# Shaping a minibinder against a MarR family regulator

The surface this binder covers is mostly helical. At one end, a helix near the target's N-terminus displays leucine and phenylalanine, followed by charged side chains. At the other, short loops and neighboring helices offer a mix of acidic, basic and nonpolar groups. The target is a MarR family transcriptional regulator from Hyphomicrobiales incertae sedis.

Target sequence: MKTMEHKPNCLQLGFLLADTARILRRIIDKRAKTIGMSRAQWAVLSRISRNEGLRQVDLAGEMEMEPISVARIIDKLQAAGLVERRPDPSDRRAYRLHLLPAAAPVLEQVRAIGASVLDPALAHLKPEQLEALIATIGDLRANLLNIETENVGSSETNSAA

The starting design is a three-helix minibinder of 63 residues: MSEEELRRARRRVVRSDIPAFYHFAAMARELGDEELAEGYERLAEDEFQDIVEFVKEELKYEE

Co-folded model of the target and the binder:
Amino acid sequence: MKTMEHKPNCLQLGFLLADTARILRRIIDKRAKTIGMSRAQWAVLSRISRNEGLRQVDLAGEMEMEPISVARIIDKLQAAGLVERRPDPSDRRAYRLHLLPAAAPVLEQVRAIGASVLDPALAHLKPEQLEALIATIGDLRANLLNIETENVGSSETNSAA
Amino acid sequence: MSEEELRRARRRVVRSDIPAFYHFAAMARELGDEELAEGYERLAEDEFQDIVEFVKEELKYEE
């Protein structure tokens, strides 16, 4: 076997990370459709749950959606009793988004779908292997975020490039 | 695809990973790894389809 000379490179790792994330998203999206929630509704509800009180306009920017589309999705979620708009105390023309109690069981369904995919996909790992994998990917993420910050701070020194 | 769908899709393509995937495909070809290059091109094509599907859903909410 020629495994000794097979050294991973950044291009191969980048591909595996991107492709694995794509496959995971595709499976989750397919399962979410079977419970009757659109991809856009899932995404909006989930984003609000992670940052209650965010402004509706900021949600649209974060999701790269047209403001009118976000407003229509929020209208449907509000009519379903899952979210509410509250006036922004610093800008009366803006709204901040909050969950209503009926959202809790819906969000649990979202969590259960995620577990239904990841648990069997990772079932072959011993606990210490899973912990090491999480730590390694976490370190990579942290290093990339640090590089991103340094590039912003050093952009003026690279103006001659 | 409608005129509005295409316009929104093109705008999202510029901000997506698609340009980077095509760059990585070109780099893989320069290294002689055609299989990896085709892999990155497939990622770009799949992301484009995801963008188109999302734009179609977005437009449904506006109707």

Every structure here is computed, and every verdict on binding comes from a prediction of the interface, not a measurement. Each step mutates the binder and is compared with the current lead, the best design up to that point. Residues belong to the binder unless marked as the target's.

## Along the third helix

What happens with valine in place of Tyr40 and glutamine in place of Glu57? Predicted affinity decreases sharply. In the starting design, Tyr40 lies against target Leu11 and Phe15 and hydrogen-bonds to their backbone, while Glu57 hydrogen-bonds to target Ser38 and the backbone of target Ala40. The mutant cannot be placed reliably on the target. Valine probably lacks the ring's reach, but either mutation could be responsible.

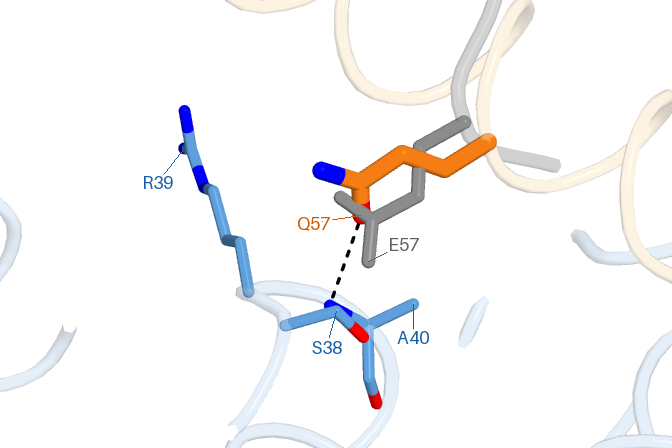
Glutamine in place of Glu57 near target Ser38, Arg39 and Ala40, with the old side chain gray, the new one orange and target residues blue. Each close-up shows one of several predicted models, with close polar atoms joined by dashes; the text counts only contacts that most of the models share.

How does methionine in place of Phe54 fare? Predicted affinity increases, and this design becomes the current lead. The phenylalanine rests on target Arg39 and Met65, whereas methionine meets target Arg39 and Ala40. Elsewhere, Arg8 gains a hydrogen bond to target Ser69, while Glu58 and Tyr61 lose backbone-mediated bonds. A flexible side chain may let the helix settle differently.

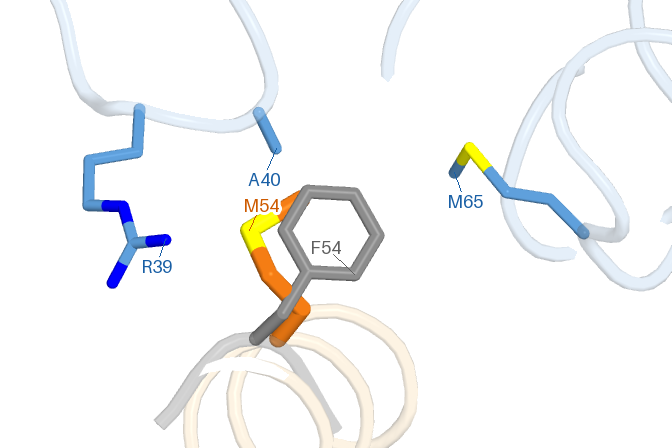
Methionine in place of Phe54, with target Arg39, Ala40 and Met65.

What about glutamate in place of Tyr61? It is predicted to be harmful. Tyrosine hydrogen-bonds to target Ser38 and nestles among target Gln41, Arg72, Ile73 and Lys76. Glutamate reaches only the lysine, and the salt bridge it forms there seems a poor substitute for the ring's broad packing.

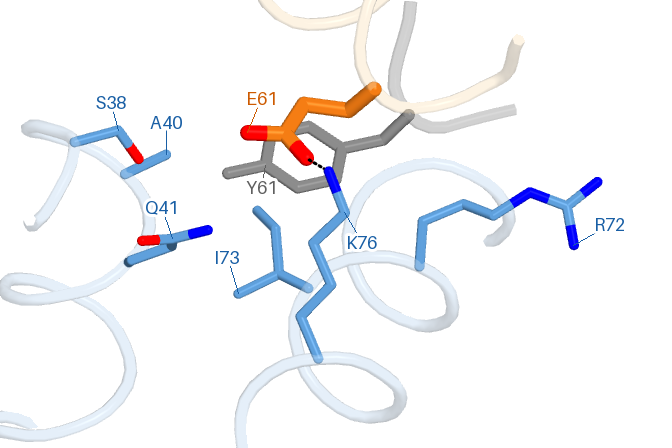
Glutamate in place of Tyr61, with target Ser38, Gln41, Arg72, Ile73 and Lys76.

## The acidic loop and the binder's three helices

What comes of glutamate in place of Arg12 and arginine in place of Gly39? Predicted affinity decreases greatly. Arg12, on the first helix, normally touches target Glu64 and hydrogen-bonds to its backbone, and Gly39, on the third, just grazes target Phe15. No trustworthy bound arrangement emerges for the mutant. Repulsion between the new glutamate and the target's acidic loop is plausible, though the bulky arginine could also contribute.

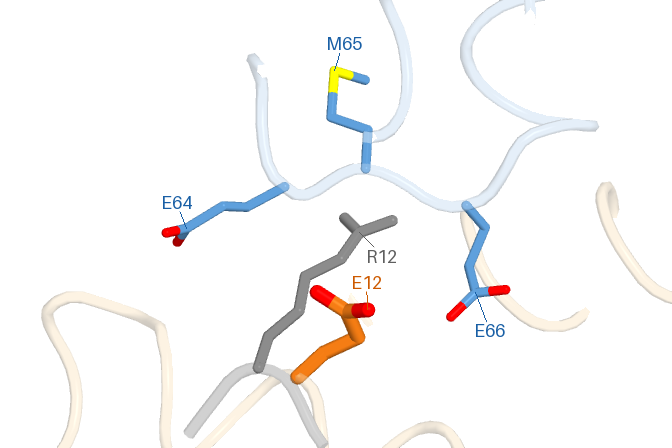
Glutamate in place of Arg12, with target Glu64, Met65 and Glu66.

And asparagine in place of Leu31, with arginine in place of Glu58? The pair is predicted to be very harmful. Position 31, on the second helix, only brushes target Leu11 either way. Glu58 contacts target Met65 and Ser69, and arginine trades the serine for target Met63. Meanwhile, Arg7 and Arg8 lose their hold on target Glu66, perhaps because another positive charge crowds them.

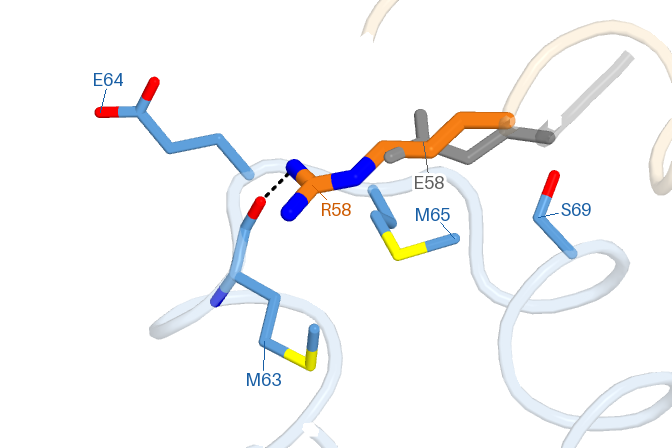
Arginine in place of Glu58, with target Met63, Glu64, Met65 and Ser69.

Does phenylalanine in place of His23 matter? Predicted affinity decreases. Neither side chain at this second-helix position makes a lasting contact with the target. Nearby Met27 loses touch with target Leu11, but the contacts offer no direct explanation.

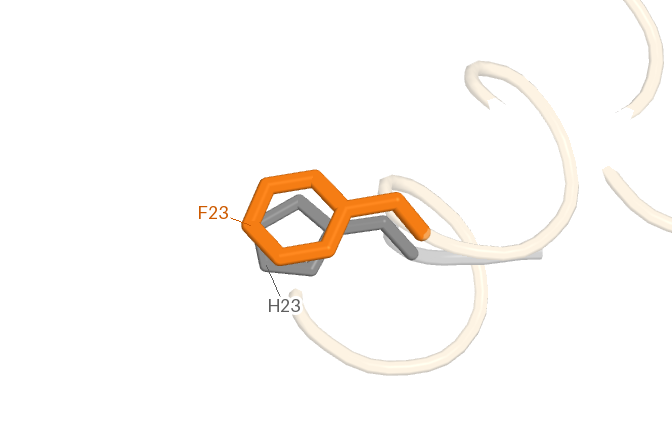
Phenylalanine in place of His23, with no target residue close enough to draw.

What follows from alanine in place of Arg8 and glutamate in place of Asp50? Predicted affinity decreases steeply. Position 50 keeps its salt bridge to target Arg39, but alanine gives up Arg8's contacts with target Glu66 and Ser69. The binder shifts, and Arg7, Arg12 and Arg15 also lose contacts with the acidic loop. This suggests a loosened first helix, although the mutations are not tested separately.

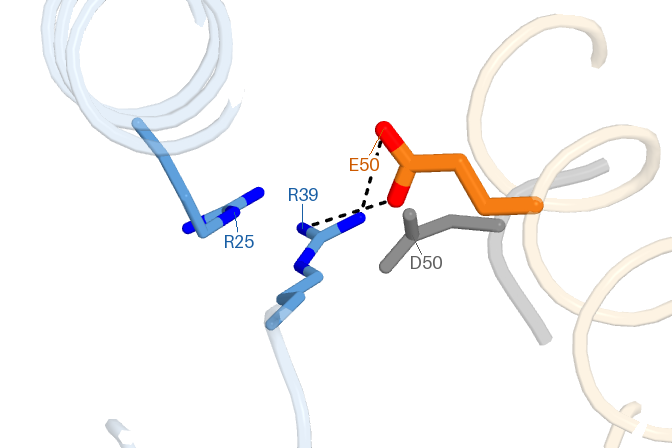
Glutamate in place of Asp50, with target Arg25 and Arg39.

How about tryptophan in place of Arg12 and lysine in place of Glu58? Together they are predicted to be very harmful. The original residues lie against target Glu64, Met65 and Ser69, and the mutant's position is too uncertain to read new contacts. Both sites have featured in earlier large losses, so their original charges may matter, but neither is changed alone.

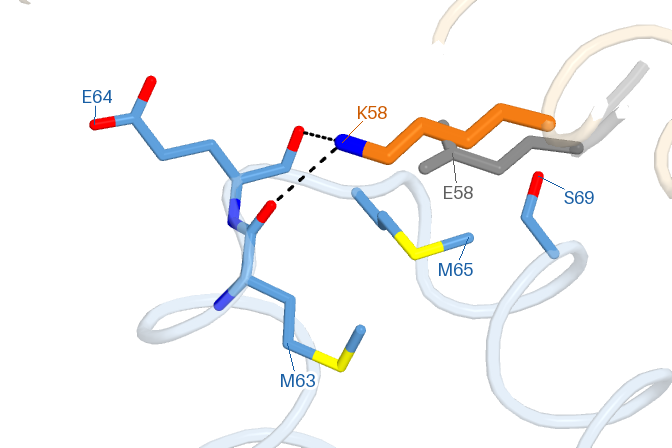
Lysine in place of Glu58, with target Met63, Glu64, Met65 and Ser69.

## The target's N-terminal helix and central arginines

What do glutamate in place of Asp46 and tyrosine in place of Glu57 do? They bring a large decrease in predicted affinity. The longer acid keeps the salt bridge to target Arg22 and adds one to target Arg26. Tyr57, however, merely leans on target Ser38, without Glu57's hydrogen bonds, and Tyr61 loses its own bond to that serine. The damage to this polar network may outweigh the added charge pairing.

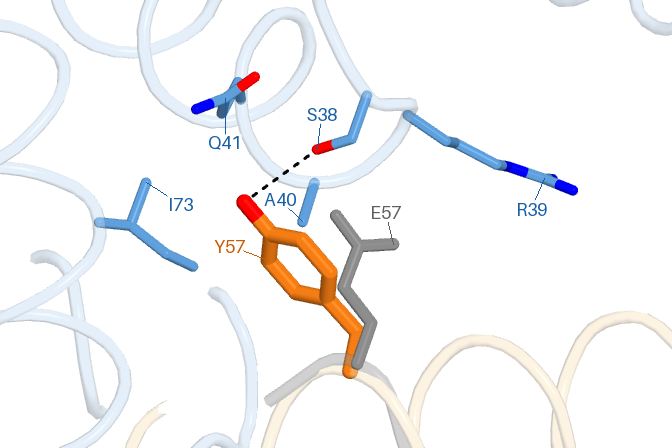
Tyrosine in place of Glu57, with target Ser38, Arg39 and Ala40.

What if the binder has phenylalanine in place of Leu36 and methionine in place of Asp50? This step is predicted to be very harmful. Leucine fits against target Leu11, Gln12 and Phe15, while the larger ring misses the first of these. Methionine exchanges a salt bridge with target Arg39 for packing against target Arg25. Poorer shape, lost charge or both could account for the result.

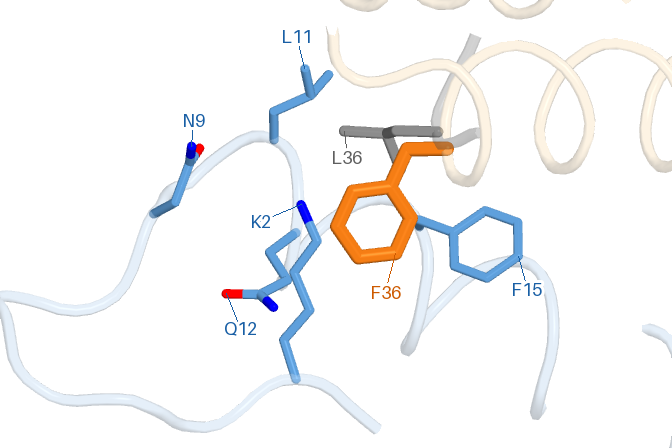
Phenylalanine in place of Leu36, with target Leu11, Gln12 and Phe15.

How do glutamate in place of Met27 and threonine in place of Glu47 fare? Predicted affinity increases, and both mutations join the current lead. Glu27 touches target Leu11 as methionine does, and Thr47 skims target Arg22, where Glu47 has no stable contact. Around them, Leu31 picks up target Pro8, and Asp50 moves its salt bridge from target Arg39 to target Arg22. The benefit may lie in this rearrangement, and neither mutation can claim it alone.

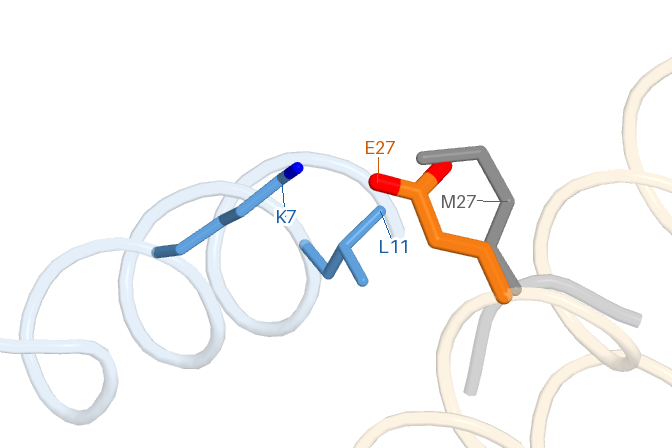
Glutamate in place of Met27, with target Lys7 and Leu11.

## Around the binder's C-terminus

What is the effect of lysine in place of Arg15 and serine in place of Tyr61? The combination is predicted to be harmful. Lysine preserves the contact with target Glu64. Serine scarcely reaches target Arg72, Ile73 and Lys76, and lacks tyrosine's bond to target Ser38. As with glutamate here, the missing ring is a likely cause.

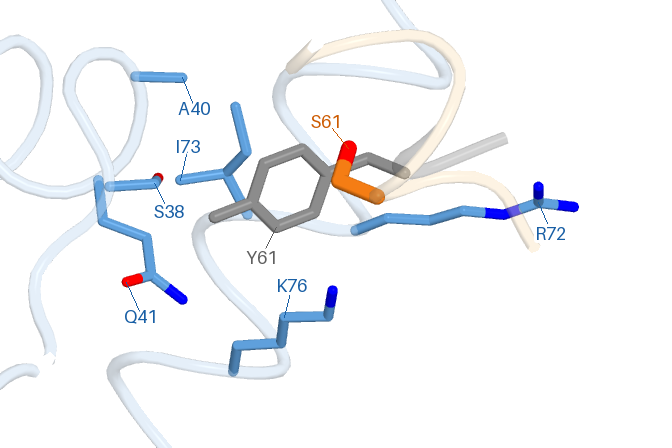
Serine in place of Tyr61, with target Ser38, Arg72, Ile73 and Lys76.

And lysine in place of Glu62? Predicted affinity decreases. Glutamate sits against target Ile68 and Ser69 and hydrogen-bonds to the serine. Lysine loses these contacts and offers only a bond from its backbone to target Arg72. A positive side chain may be unwelcome so near that arginine.

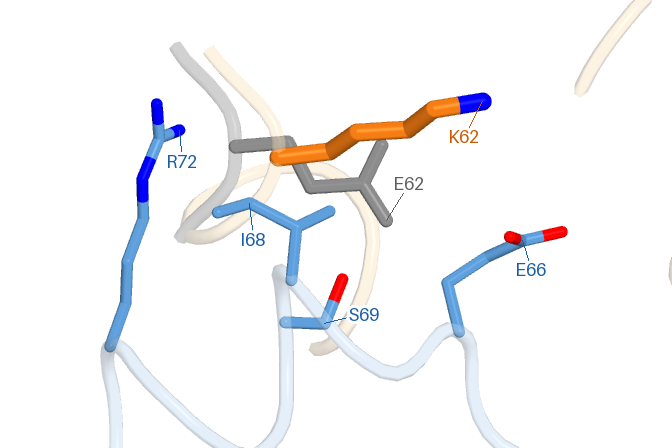
Lysine in place of Glu62, with target Glu66, Ile68, Ser69 and Arg72.

## The patch around target Phe15

What happens with phenylalanine in place of Tyr40 and glutamate in place of Asp46? They are predicted to be harmful. The ring still covers target Leu11 and Phe15 but, lacking a hydroxyl, no longer bonds to their backbone. Glu46 keeps the salt bridge to target Arg22, while Asp50 loses its own. Either loss could matter.

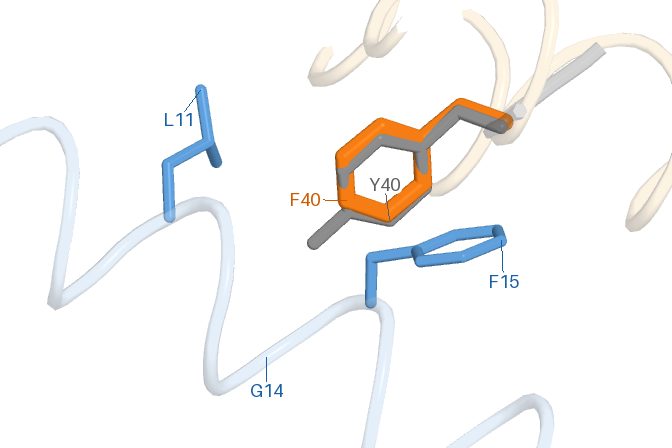
Phenylalanine in place of Tyr40, with target Leu11, Gly14 and Phe15.

What about tyrosine in place of Arg15 and alanine in place of Leu43? Predicted affinity decreases sharply. Tyrosine still meets target Glu64, though without a complementary charge. Leu43 presses against target Phe15 and Asp19, whereas alanine makes only glancing contact with target Asp19 and Arg22, probably leaving a gap beside the target's ring.

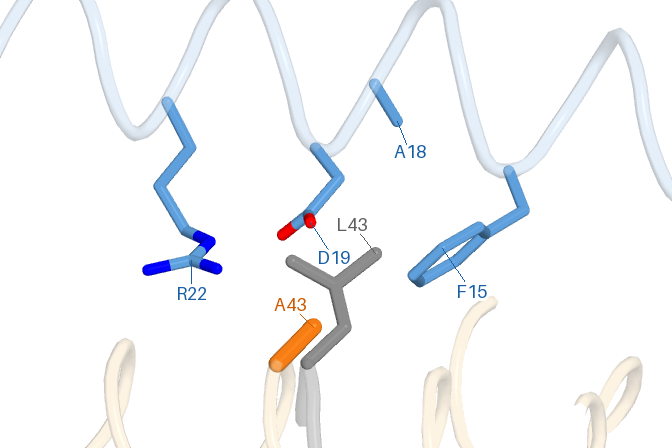
Alanine in place of Leu43, with target Phe15, Ala18, Asp19 and Arg22.

What comes of glutamine in place of Gly39 and isoleucine in place of Val55? The pair is predicted to be helpful, and both enter the current lead. Glutamine lies against target Phe15, which glycine hardly reaches, while position 55 has no persistent target contact before or after. Better coverage of the ring is a reasonable explanation, though isoleucine may help indirectly.

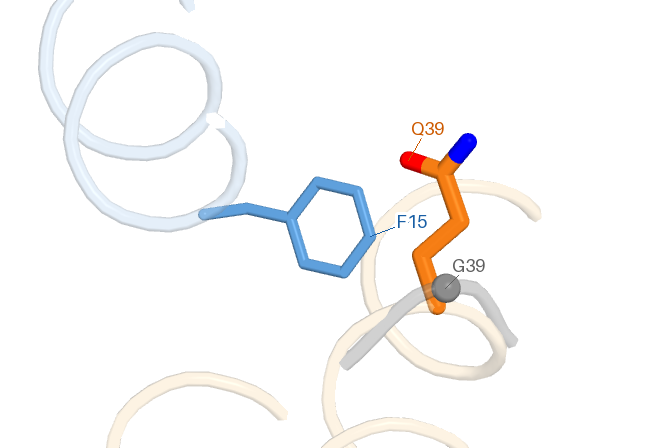
Glutamine in place of Gly39, with target Phe15.

How do tryptophan in place of Tyr40 and phenylalanine in place of Met54 fare? They are predicted to be harmless, with no clear gain, so the current lead stays. Tryptophan loses tyrosine's hydrogen bonds but spreads over target Leu11, Gly14 and Phe15. Phe54 keeps the contact with target Arg39 and adds target Ala40 and Met65. Since this undoes an earlier favorable mutation, opposing effects may be cancelling.

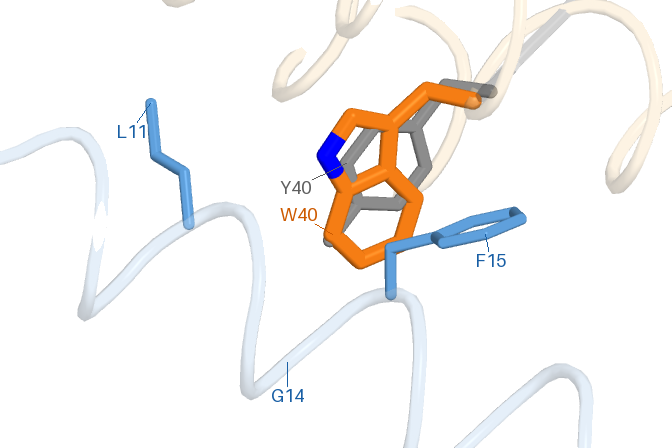
Tryptophan in place of Tyr40, with target Leu11, Gly14 and Phe15.

## The whole interface

The best design carries Glu27, Gln39, Thr47, Met54 and Ile55, and its predicted affinity is far higher than that of the start.

Its sequence: MSEEELRRARRRVVRSDIPAFYHFAAEARELGDEELAEQYERLAEDTFQDIVEMIKEELKYEE

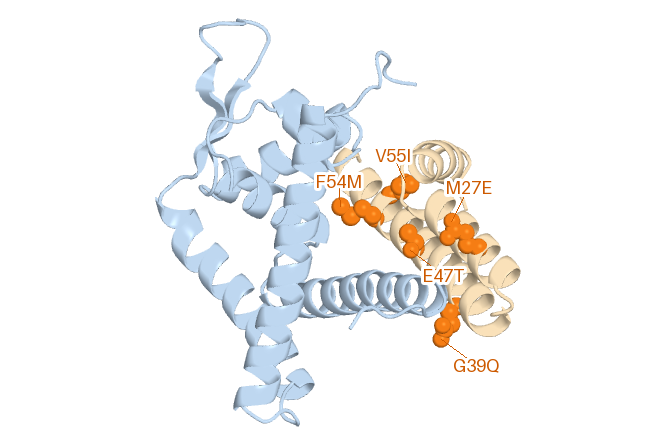
The final complex, with the target pale blue, the binder pale orange and side chains that differ from the start as orange spheres.

The predictions favor a binder whose third helix grips the target at both ends. Around target Leu11 and Phe15, that means leucines at 36 and 43, a large aromatic at 40 and possibly the extra reach of Gln39. At the far end, they favor Tyr61 for packing and hydrogen bonding, glutamates at 57, 58 and 62, and methionine at 54, which beats phenylalanine when changed alone. In between, Asp46 and Asp50 pair with target Arg22, while Arg8, Arg12 and Arg15 on the first helix face the acidic loop.

The clearest things to avoid, because they lower predicted affinity on their own, are glutamate at 61, lysine at 62 and phenylalanine at 23. With less certainty, the predictions for paired mutations also argue against shrinking positions 40 or 43, removing the first helix's arginines, replacing Glu57 or putting a positive charge at 58.